Fitting a nanobody to a bacterial cytochrome P450

A glutamine on one of the target's helices offers a binder both an amide for hydrogen bonding and a short carbon stem to lean against. The target is a Pseudomonadota protein listed as a cytochrome P450, possibly just one domain of it, and the binder is a nanobody. All structures and binding outcomes here are predictions, with no measurements behind them.

Target sequence: MNELEEVKTCEAQLRLAMLSSDVEGLSALIDEGLVFTGPDGSVLGKAQDLSAHQSGLLKLERLDVLSCDLHRVENMVFTTTKAKLVGRFGDMRIDGIHAYTRLWSRASGQWQVVAGQVGRIA

Starting nanobody: EVQLVESGGGLVQAGGSLRLFCAASGFTVSNEIMAWLRQAPGKRREWVALILPEDVTFYADSVKDRFTISRDNAKNTVSLQMNSLKPEDTAIYFCARNLSPDDWLWGQGTQVTVSS

Modelled complex:
């Protein structure tokens, strides 16, 4: 099985879990040591990232993937995903083209996100 | 029994300060998703402040830089420090605990009235 194809599948699963606020699905795809920088510059760990979805602080209405590039980095996979996002983060309206950068690791025995960030590009 | 009891509300002049407290029983507030919300007369309830695990906080734009949510794990309380109060802040303030998506435990509320 190709590791890049496995991670591409994980990216698709993550997208669906984010859109549906599927906290259990997200928890399976996120490493306990996660460091994630949100669109407002907030730095969140796994507990806070899951809590943002659970509480409704982050609510995505659309996440339309425009491109997804994958790169091997040692025993990990680095992804860059451009997507059209519609939703909200707190009182901040999300409506535009955003770029996600994520680092995936299988050190736990399954592919999980260990680091990432998202920023608006258009 | 799981309970949230708000206190500290009252009448205050515009520009003044007030501190609300939320006492929790039946669970510990540490690393819980806790919030303050408010409901003004004739309006729907709106979020004010949110505190996530490891004390990461978020605020509604209308109160940002004026209000501060915090928790005291030793006293098992969540508080809301409200500074530079405006008549528009007049509302019943509720402490809340998130249990799951779309499921929140609410307190009974405490009235805050800001006179001009």

Numbering runs sequentially along each chain, not by an antibody scheme. The glutamine is the target's Q48, which the binder's CDR2 loop meets with L52, P53, E54 and V56. CDR3 reaches the target's Q54 and S55, while framework residues meet its G90 and D91. Each variant edits the running best, initially the starting nanobody, and is compared with it.

E54S, in CDR2, is expected to reduce affinity sharply. The binder's glutamate hydrogen-bonds to the target's Q48, and with serine the complex has no reliable placement. A shorter reach is one possible cause, but there are no new contacts to check it against.

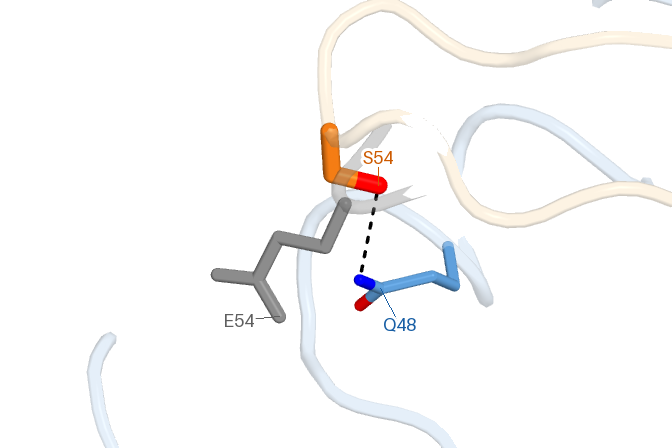
E54S beside the target's Q48, with the old side chain gray, the new one orange and target residues blue. Throughout, dashed lines are the polar contacts of just the one model drawn; the discussion ignores those that don't recur across predictions.

E54D/V56T scores far below the running best. The original residues both touch the target's Q48, by a hydrogen bond and by packing. The edits shorten the acid and make the valine site more polar, and the pose becomes uncertain. Their effects cannot be separated.

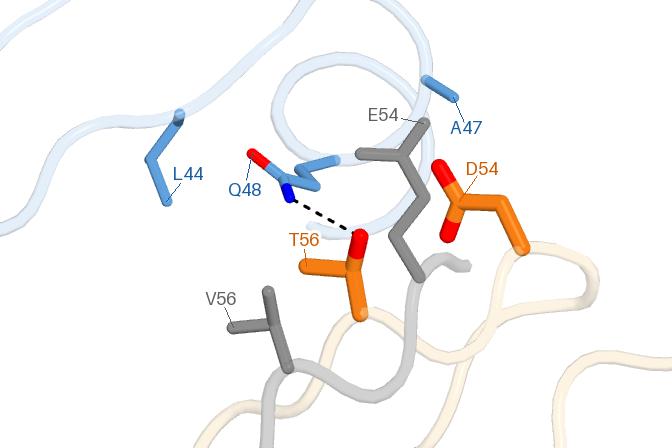
E54D/V56T with the target's L44, A47 and Q48.

L50H is disfavored by the calculation. This CDR2 leucine rests against the target's S55 and L57, and the histidine variant has no dependable pose. A polar ring may be a poor partner for the target's leucine.

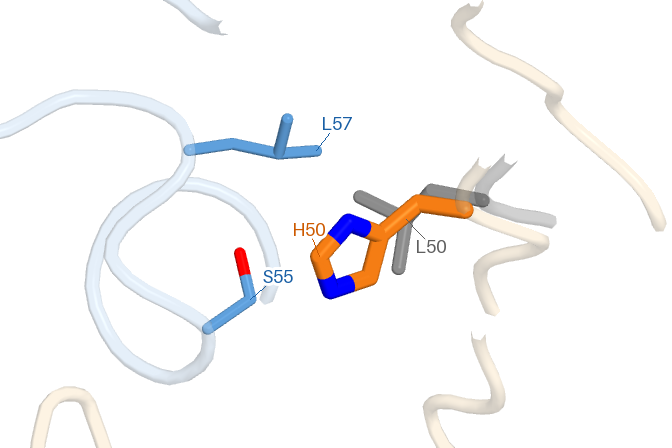
L50H with the target's S55 and L57.

P53V is predicted to destabilize the complex strongly. The binder's proline lies against the target's A47, and its backbone hydrogen-bonds to Q48. Valine leaves the binding mode unresolved, perhaps because CDR2 needs the ring to hold its shape.

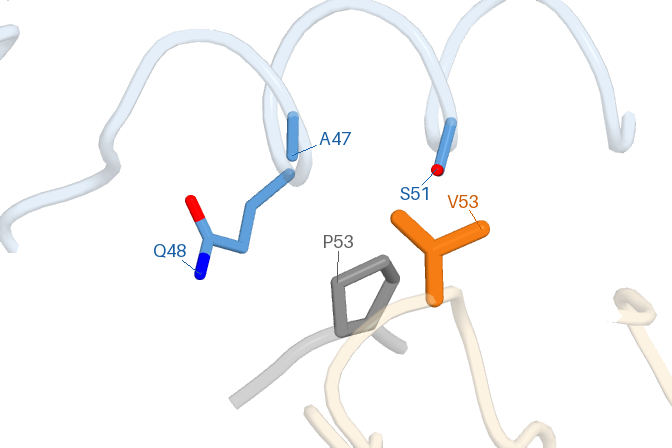
P53V with the target's A47, Q48 and S51.

F58K comes out far behind in the prediction. The CDR2 phenylalanine sits against the target's L57 and F89, and no trustworthy pose emerges with lysine. Putting a charge against that hydrophobic patch is probably costly.

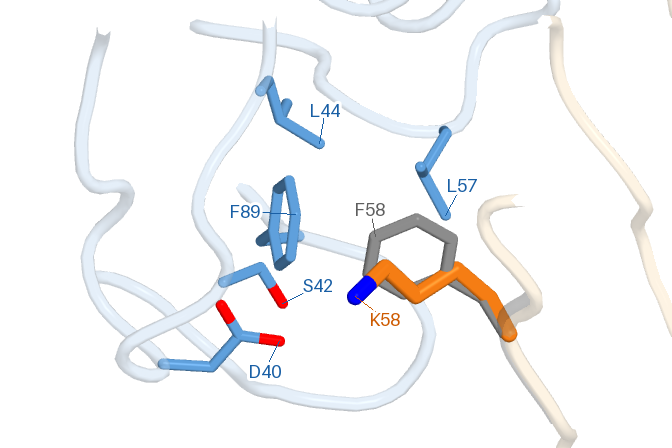
F58K, laid onto the earlier design's pose, with the target's D40, S42, L44, L57 and F89.

N98R, in CDR3, is heavily disfavored. Asparagine hydrogen-bonds to the target's Q54, whereas the arginine variant cannot be placed with confidence. Arginine also donates hydrogen bonds, but it may be too long for this spot.

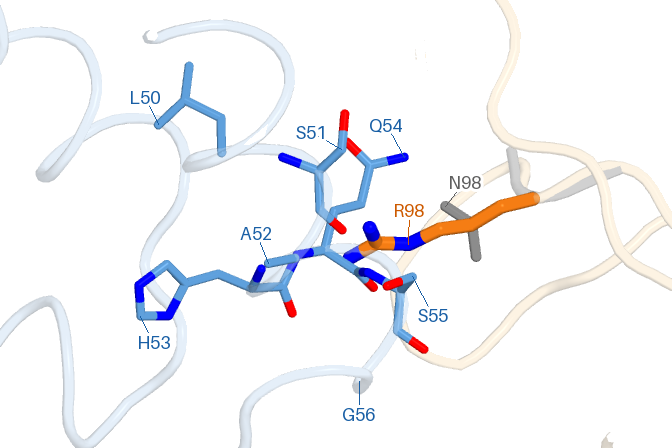
N98R, laid onto the earlier design's pose, with the target's stretch from L50 to G56, including Q54.

E54N scores far below the starting nanobody, which is still the running best. An amide could in principle replace glutamate's hydrogen bond to the target's Q48, yet the pose is again uncertain.

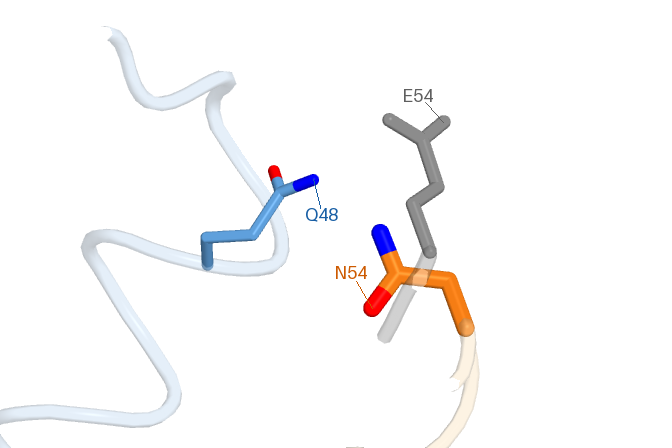
E54N beside the target's Q48.

E54G is expected to enhance affinity and becomes the running best. Glycine gives up the hydrogen bond and only grazes the target's Q48, so losing that bond cannot by itself explain the serine and asparagine results. The contacts do not account for the gain. Glycine may allow a backbone turn that other residues find strained.

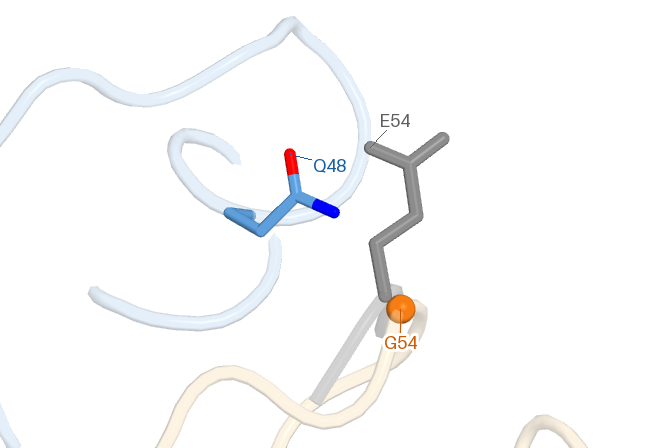
E54G beside the target's Q48.

L52I leaves predicted affinity essentially unchanged and is not kept. Isoleucine lies against the target's Q48 and S51 just as leucine does, so moving the side chain's branch brings no evident benefit here.

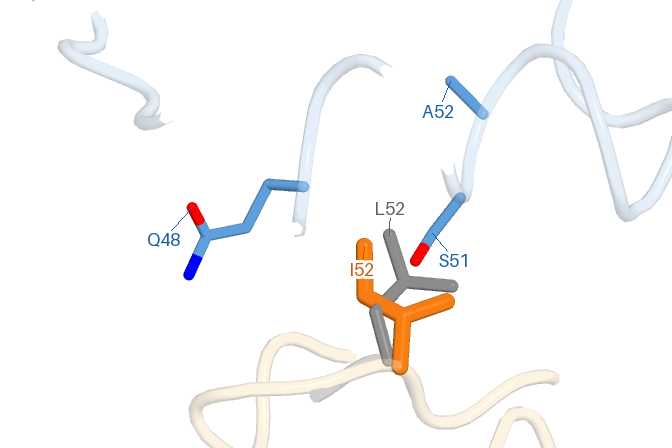
L52I with the target's Q48, S51 and A52.

V56L comes out ahead in the prediction and is carried forward. Like valine, leucine leans on the target's Q48, and its extra length may cover the glutamine better. Meanwhile the binder's L52 loses its own contact with Q48, keeping the one with S51.

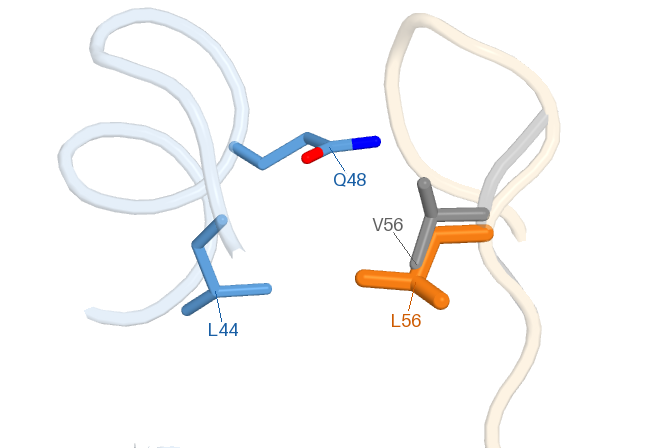
V56L with the target's L44 and Q48.

L52Q/G54H is predicted to destabilize the complex greatly. The nanobody adopts a different pose: its residue 52 leaves the target's S51 for A12, and its residue 54 leaves Q48 to brush R15, L19 and E61. Either the added polarity or the loss of glycine could be responsible.

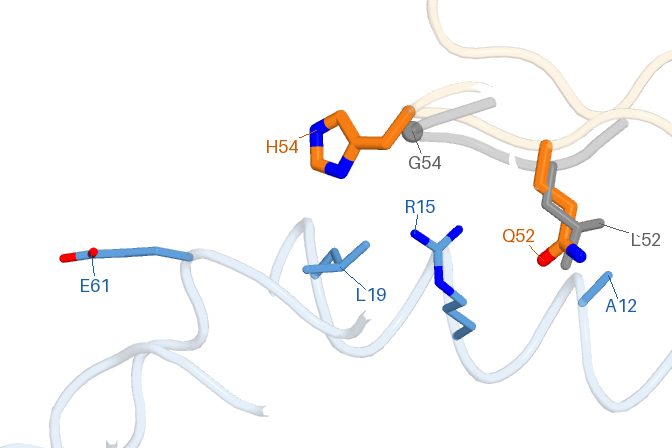
L52Q/G54H, with the old binder laid onto the new pose, near the target's A12, R15, L19 and E61.

L52I, now made alongside L56, is favored by the calculation and joins the running best. Here leucine 52 touches the target's S51 alone, and isoleucine restores the contact with Q48. That probably explains why a previously neutral edit now helps: the neighboring change has left something to recover.

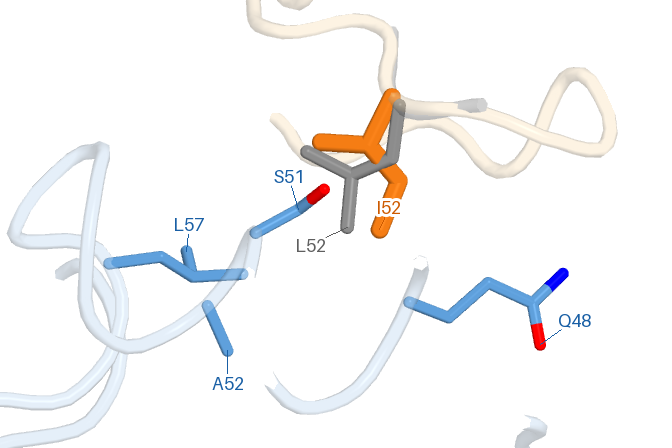
L52I with the target's Q48, S51, A52 and L57.

P101G, in CDR3, is expected to reduce affinity substantially. In the running best, this proline nestles against the target's V23 and Q54. Glycine removes that nonpolar surface and loosens the backbone, either of which could explain why no clear pose remains.

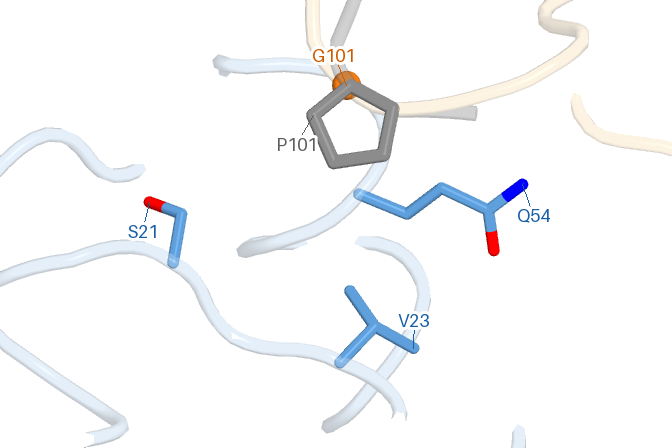
P101G with the target's S21, V23 and Q54.

S100I falls far behind in the prediction. The CDR3 serine only skims the target's Q54, yet isoleucine leaves the placement in doubt. So light a contact explains little, though a bulky, branched side chain might distort the loop.

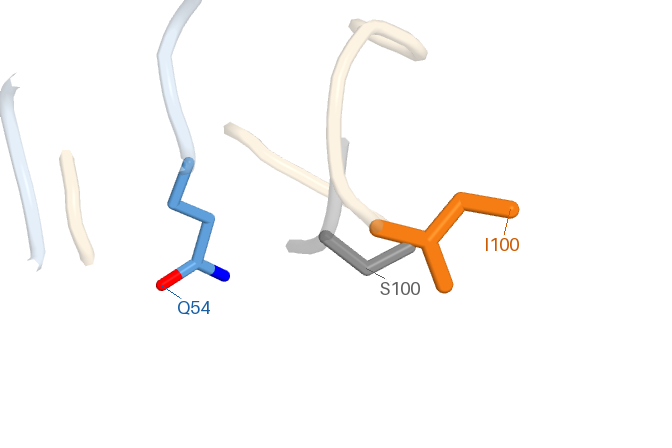
S100I beside the target's Q54.

S30D/P101V scores above the running best and replaces it. The binder's residue 30, in CDR1, makes no lasting target contact before or after. Valine 101 keeps proline's contact with the target's Q54 and trades V23 for S21. Unlike glycine it preserves a compact nonpolar surface, but neither edit is tested alone, so the credit belongs to the pair.

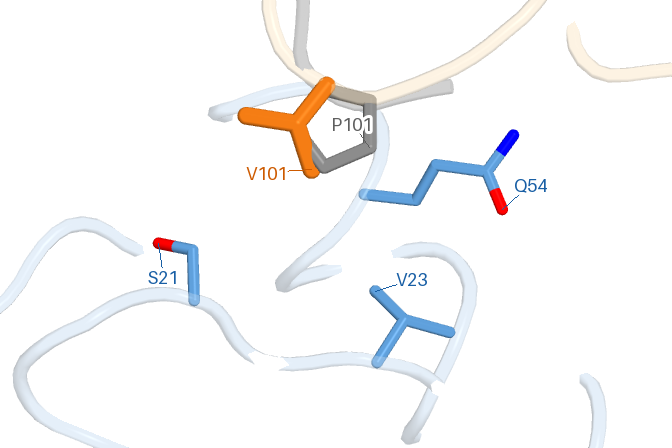
P101V with the target's S21, V23 and Q54.

L56N is strongly disfavored by the calculation. Where leucine presses against the target's Q48, asparagine makes only glancing contact with L44 and Q48. The two side chains are similar in size, which suggests that nonpolar character matters here.

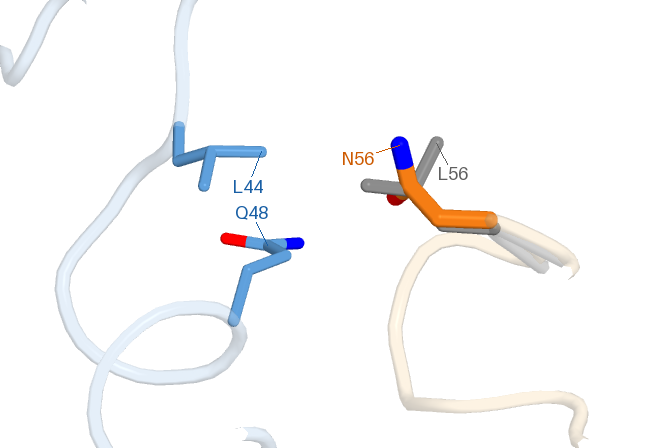
L56N with the target's L44 and Q48.

L56K is predicted to destabilize the complex by a wide margin. Lysine settles against the target's L44 instead of Q48, and elsewhere the binder's W47 stops packing against the target's D91. Abandoning Q48 seems to disturb the fit well beyond the edited position.

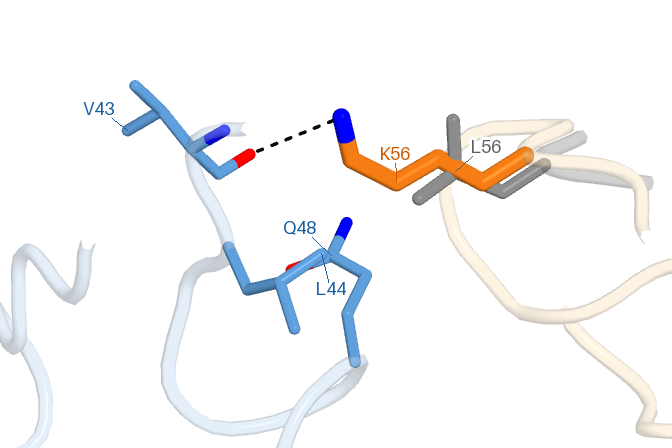
L56K with the target's V43, L44 and Q48.

P53Q comes out far behind the running best. Glutamine retains the backbone hydrogen bond to the target's Q48, adds packing against A47 and forms a hydrogen bond to S51. These added contacts do not explain the loss. Together with P53V, the result suggests that proline's value lies in shaping the loop.

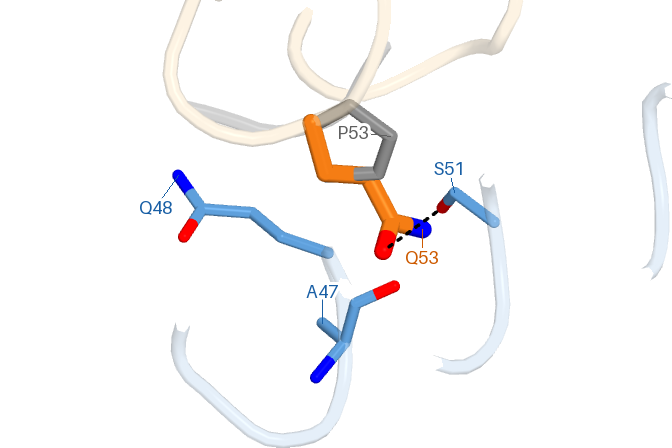
P53Q with the target's A47, Q48 and S51.

The best design overall carries S30D/L52I/E54G/V56L/P101V. It is expected to have much greater affinity than the starting nanobody, and its interface is modelled with confidence.

Final nanobody: EVQLVESGGGLVQAGGSLRLFCAASGFTVDNEIMAWLRQAPGKRREWVALIIPGDLTFYADSVKDRFTISRDNAKNTVSLQMNSLKPEDTAIYFCARNLSVDDWLWGQGTQVTVSS

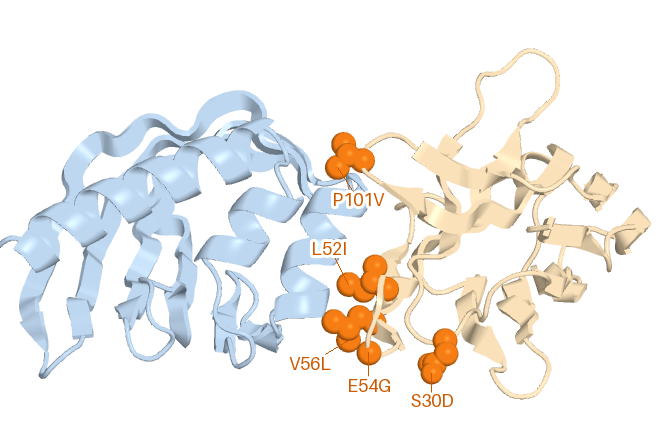
The whole final complex, with the target pale blue, the binder pale orange and side chains that differ from the start as orange spheres.

The predictions favor a binder that covers the target's Q48 with aliphatic side chains, I52 and L56, and hydrogen-bonds to it through the backbone of P53, with glycine following at 54. They also favor keeping the binder's L50 and F58 against the hydrophobic patch around the target's L57. Near the target's Q54, the preferred CDR3 has N98 as a short hydrogen-bond partner, a small serine at 100 and a compact nonpolar residue at 101, where valine is supported only together with D30.

The binder's I33 and W104 add packing against the target's S51, Q54 and S55. Its W47 and D61 hydrogen-bond to the target's D91, although D61 also brings a like charge close. These positions are never edited, so their preferences remain open.

The calculation argues against polar or charged replacements at binder positions 50, 56 and 58, short polar side chains at 54, extra bulk at 98 or 100, and glycine at 101. It also disfavors giving up P53, even for a residue that makes more contacts.